Fitting a nanobody to a PqqD family protein

How do you grip an exposed strand and the helices beside it at the same time? On this PqqD family protein from unclassified Bacillota, the strand offers backbone hydrogen bonds, while the helices mix greasy side chains with charged ones. A binder has to cover the former without stranding the latter away from water.

The target sequence is: MMQQLTLEMVIRRKKEISAADLGMEVAMLNEENGMYYALGEVGTRIWQLIENEVSIKTIVEQLLLEYEVEKDECEKDVFAFMDKMVASKLVYISNCI

The starting nanobody is: QVQLVESGGGLVQSGDSLRLSCTASGRTSSIIELGWYRQAPGKRRELVADIFLGELTEYADSVKGRFTISRDNTKDTVYLQMNSLKPEDTAVYYCNAVLGGTYPEYWGKGTQVTVSS

Predicted structure:
Amino acid sequence: MMQQLTLEMVIRRKKEISAADLGMEVAMLNEENGMYYALGEVGTRIWQLIENEVSIKTIVEQLLLEYEVEKDECEKDVFAFMDKMVASKLVYISNCI
Amino acid sequence: QVQLVESGGGLVQSGDSLRLSCTASGRTSSIIELGWYRQAPGKRRELVADIFLGELTEYADSVKGRFTISRDNTKDTVYLQMNSLKPEDTAVYYCNAVLGGTYPEYWGKGTQVTVSS
Repeated sequence: MMQQLTLEMVIRRKKEISAADLGMEVAMLNEENGMYYALGEVGTRIWQLIENEVSIKTIVEQLLLEYEVEKDECEKDVFAFMDKMVASKLVYISNCI
Repeated sequence: QVQLVESGGGLVQSGDSLRLSCTASGRTSSIIELGWYRQAPGKRRELVADIFLGELTEYADSVKGRFTISRDNTKDTVYLQMNSLKPEDTAVYYCNAVLGGTYPEYWGKGTQVTVSS
């Protein structure tokens, strides 16, 4: 059963993740679990948006400005994507003051 | 209510390539993740590769650079291109689908890949 994310939650990259820019894609290695990851175009943009810690609300707002997508669809996709990123130990949830 | 059918397995020699296919049918619009697992005799089933929402691809270290997963959304089909096969890759390969919401999982029946030296 996955944690339910909210728009107010703040996302931060894990420091241990080695990432390489491959043009339109980002390749990542999580040395903790020994898994190799690649991001597509939209996933790469989200990765760039979380260079510093940022709320899920901010991620959604920025993607709505950059892509032609409905708000409800964007929110659902971002929540699902962030759930996967947390489960993959590429990011974690932190408090933002 | 998702059914998964794998194909493309077989007996090959070390260094050969194979391409596995998995076609999903049923309530496929809810699928958020498609992937491949494998199980060698006497070992636990392990993740080989998966693709999440078309935007995050994940590979086991043991197949890095040799295997490539891809998805054809128009056919609800996921492929595993396996290059530079080694005897260690011998296993039954299973397709796996995860649906959104409560995240139910579905599994194919598997396809055997055997790599001889």

Numbering runs sequentially along each chain, with no antibody scheme. All structures and binding changes here come from computation, and none has been observed experimentally.

At the start, the binder's CDR2 loop runs along the target strand, with T57 and Y59 bonding to the backbone of target A38 and Y36. Binder E33, D50 and E58 all form salt bridges with target K84. Each variant is compared with the baseline, the best design so far.

E58A, in CDR2, ranks higher and becomes the baseline. The glutamate lay against target M35 and Y37, hydrogen-bonded to Y37 and paired with K84, whereas alanine keeps only the packing on Y37. With other acids already serving K84, this one may have cost more to bury than it repaid.

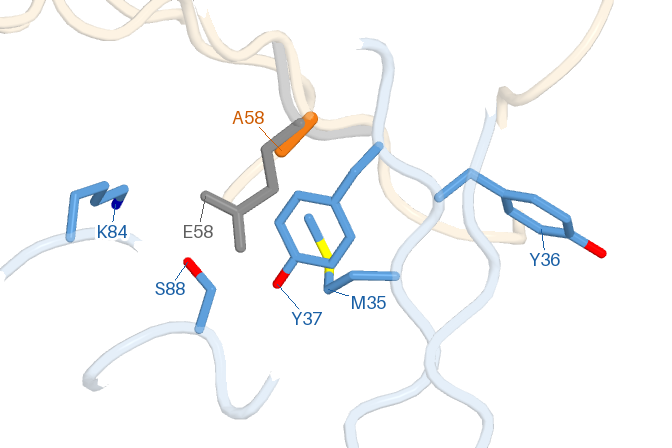
E58A beside target M35, Y37 and K84, with the old side chain gray, the new one orange and the target blue. Here and below, any dashes link polar atoms that lie close in one sampled model; only those that persist from model to model count as bonds in the text.

Y103Q, in CDR3, ranks about the same, so the tyrosine stays. In this baseline it only grazes target D83, and glutamine finds no lasting partner, so little appears to be at stake.

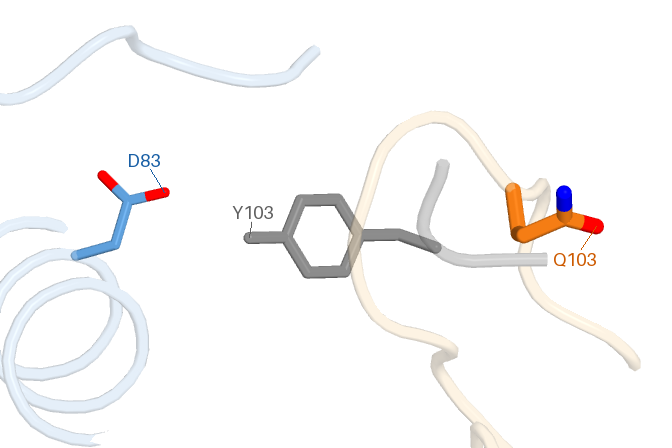
Y103Q near target D83.

G54Y is predicted to stabilize the complex and is carried forward. Where this CDR2 glycine made no steady contact, tyrosine nestles among target V42, I46, D77, V78 and F81. Its backbone takes over the hydrogen bond to target G40 from binder E55, which also releases E41 and V42, while binder L56 now reaches F81. Filling a largely hydrophobic pocket probably outweighs the lost bonds.

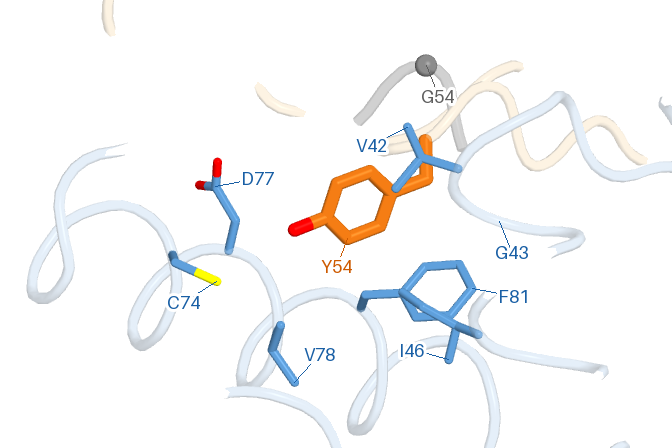
G54Y among target V42, I46, D77, V78 and F81, with the old binder laid onto the new pose.

D50E leaves the ranking essentially unchanged and is not kept. Either acid at this CDR2 position pairs with target K84, whose flexible side chain can presumably accommodate the extra length.

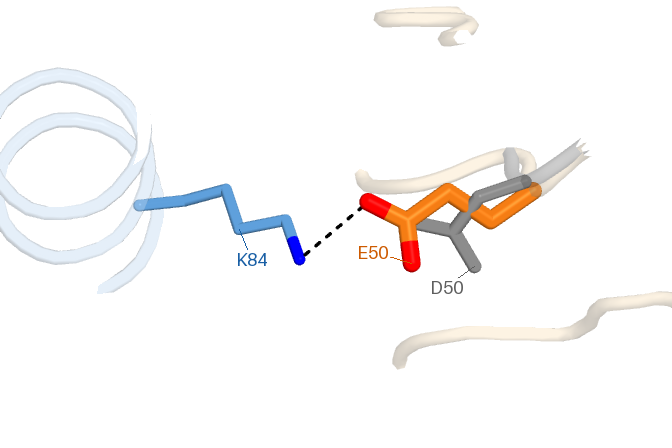
D50E next to target K84.

L53P ranks lower. Proline keeps this CDR2 position's contact with target D77 and adds A80, but binder E33 loses its salt bridge to K84 and binder F52 slips off A80. The rigid ring may bend the loop at its neighbors' expense.

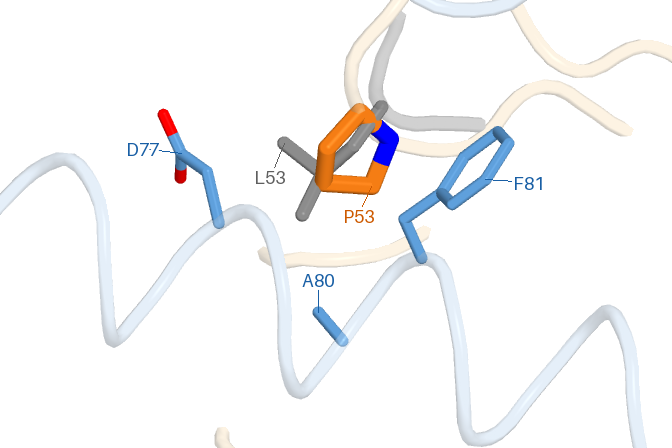
L53P beside target D77, A80 and F81.

E33Y, in CDR1, is predicted to destabilize the complex severely. The glutamate was paired with target K84, and with tyrosine no reliable binding arrangement emerges. Lost charge and added bulk are both plausible causes.

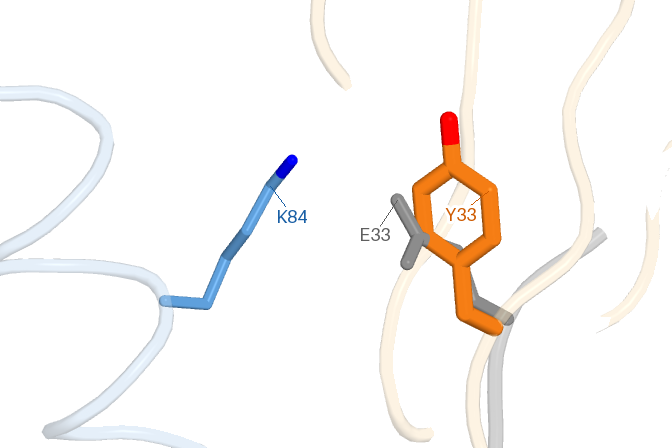
E33Y near target K84.

With E55R, the ranking holds about level and the baseline stands. Both side chains rest on target G40, so even reversing the charge seems to matter little at this spot in CDR2.

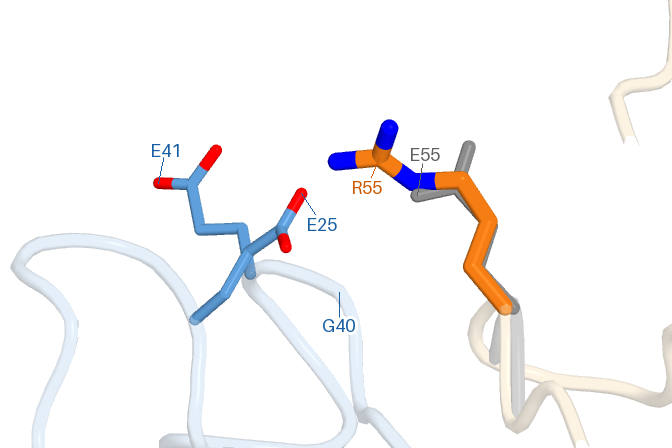
E55R near target E25, G40 and E41.

Y54R ranks far lower. Arginine makes no stable contact where tyrosine filled the pocket, and the G40 backbone bond reverts to binder E55. Binder L53 and L56 also lose target D77 and F81, respectively. A charged group is likely a poor match for so greasy a hollow.

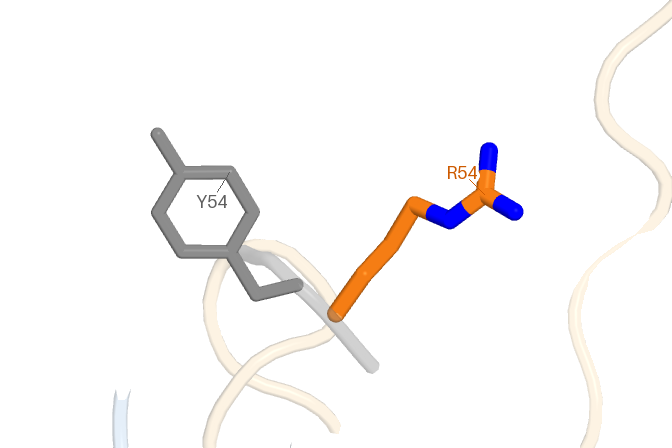
Y54R, with the old binder laid onto the new pose and no target residue close enough to draw.

E55D makes no appreciable difference to the ranking and is set aside. The shorter acid only brushes target A38, L39 and G40, where glutamate rested on G40, again suggesting that this side chain contributes little.

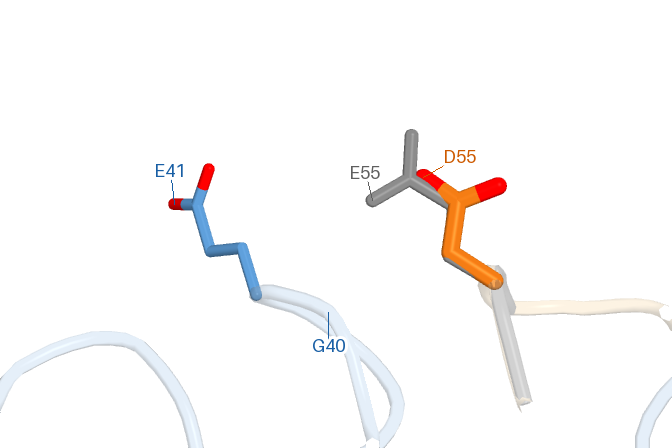
E55D beside target G40 and E41.

The paired swap L53W/E55K ranks much lower. The old residues touched target D77 and G40, but the variant cannot be placed on the target with confidence. Since position 55 tolerated arginine, the bulky tryptophan is the likelier suspect, though neither swap is tested alone.

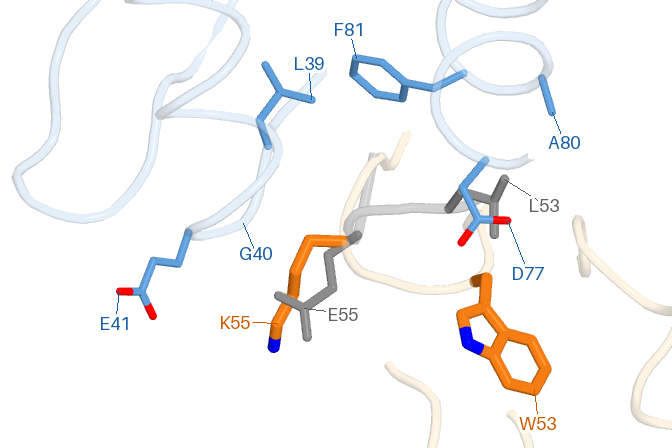
L53W/E55K laid onto the earlier design's pose, near target G40, E41, D77, A80 and F81.

For Y54H, the prediction is a strongly destabilized complex. Histidine leaves the pocket and merely skims target G40, and binder L53 and L56 lose the same contacts as with arginine. A ring alone is evidently not enough, perhaps because this one is smaller and more polar.

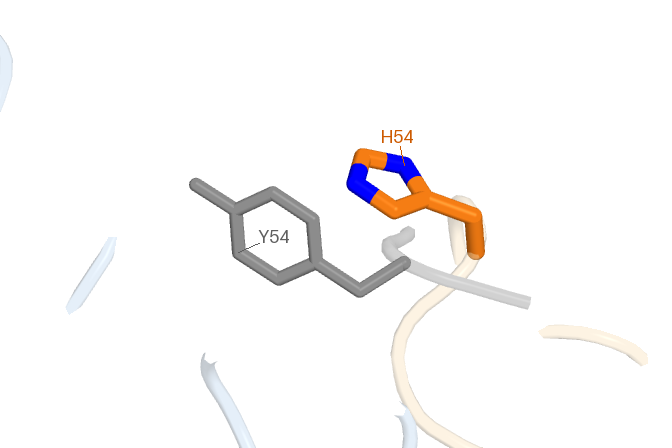
Y54H, with the old binder laid onto the new pose and no target residue within drawing range.

A58N drops far down the ranking. Asparagine still sits against target Y37, but binder D50 loses its salt bridge to K84. Together with the earlier glutamate, this suggests that a larger, polar side chain fits poorly here.

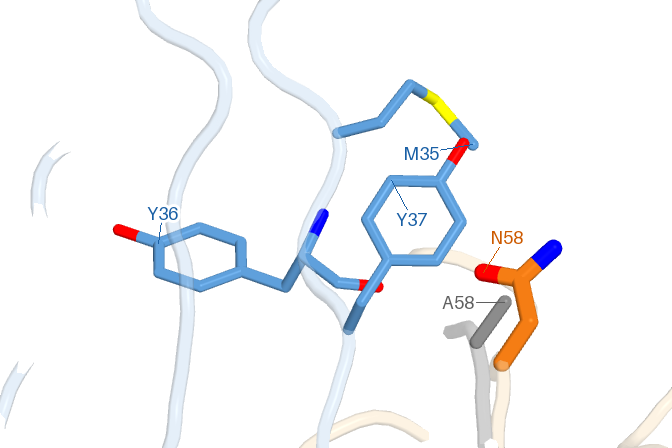
A58N beside target M35, Y36 and Y37.

Y54A ranks lower. Alanine hardly touches target G40 and leaves the pocket empty, with binder E55 reclaiming the backbone bond. The penalty is smaller than for arginine or histidine, hinting that those carry a cost beyond the missing tyrosine.

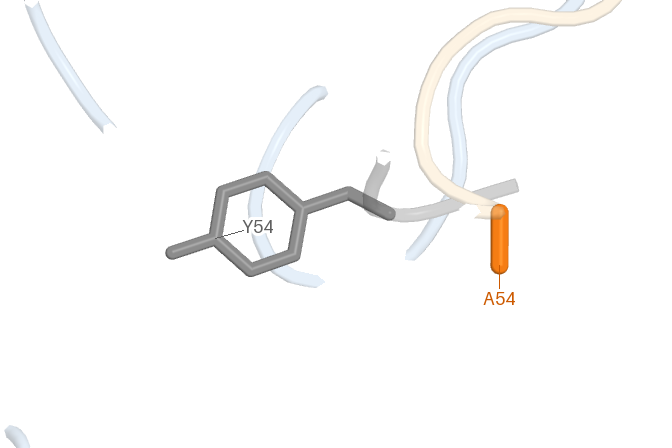
Y54A, with the old binder laid onto the new pose and no target residue near enough to show.

Y54N/T57R is predicted to destabilize the complex by a wide margin. Arginine 57 keeps the backbone bond to target A38, packs against it and adds a salt bridge to target E25, but asparagine 54 abandons the pocket. The other swaps at 54 point to the lost tyrosine, although the arginine's own effect is unknown.

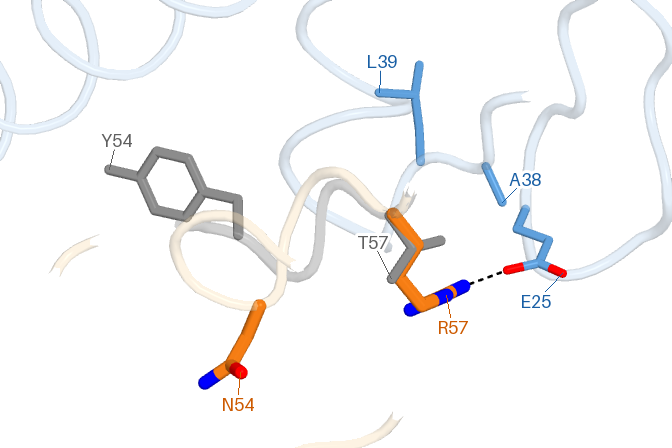
Y54N/T57R near target E25, A38 and L39, with the old binder laid onto the new pose.

F52G/T57L, both in CDR2, ranks higher and becomes the baseline. Glycine gives up the phenylalanine's contacts with target A80, F81 and K84, while leucine keeps the backbone bond to A38 and adds packing there. Binder L53 and Y103 now reach A80, and binder E33 lies against K84. Removing the ring may let its neighbors close in, or leucine may cover the strand better; their shares cannot be separated.

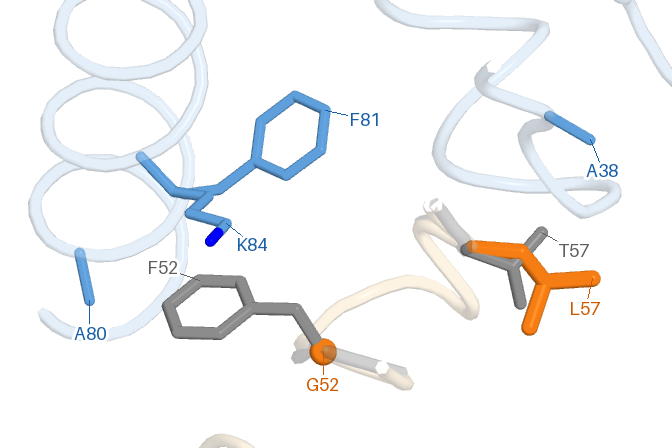
F52G/T57L with target A38, A80, F81 and K84.

L53Y is predicted to destabilize the complex, so leucine stays. Tyrosine touches the same target D77, A80 and F81, but binder Y54 loses its backbone bond to G40 and binder Y103 leaves A80. The larger ring may nudge the loop out of place.

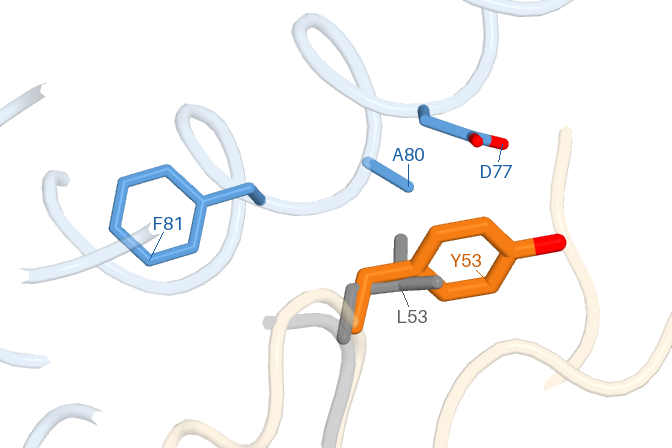
L53Y against target D77, A80 and F81.

The best design carries F52G/G54Y/T57L/E58A and ranks far higher than the start, with a confidently predicted interface.

Its sequence is: QVQLVESGGGLVQSGDSLRLSCTASGRTSSIIELGWYRQAPGKRRELVADIGLYELLAYADSVKGRFTISRDNTKDTVYLQMNSLKPEDTAVYYCNAVLGGTYPEYWGKGTQVTVSS

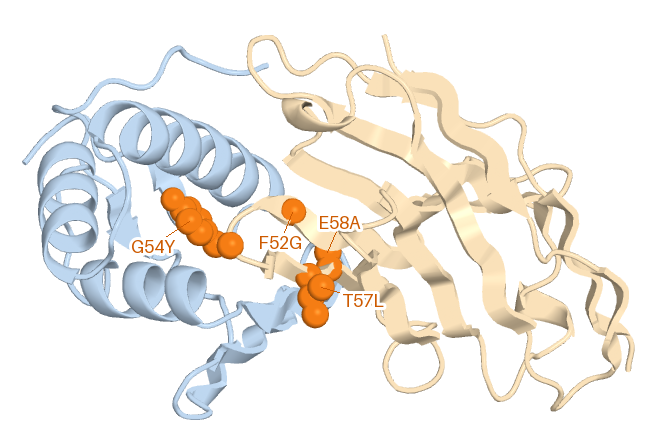
The whole final complex, with the target pale blue, the binder pale orange and the changed side chains as orange spheres.

For this target, the predictions favor a CDR2 that pairs with the strand backbone through binder positions 57 and 59 and puts tyrosine 54 into the pocket lined by target V42, I46, V78 and F81. Leucines at binder 53 and 56 cover the neighboring surface, alanine suits 58, and glycine 52 with leucine 57 is favored as a pair. Target K84 is best met by glutamate at binder 33 and either acid at 50, while 55 tolerates either charge. The predictions argue against the smaller or charged replacements tried at 54, proline or large aromatics at 53, tyrosine at 33, and larger polar side chains at 58.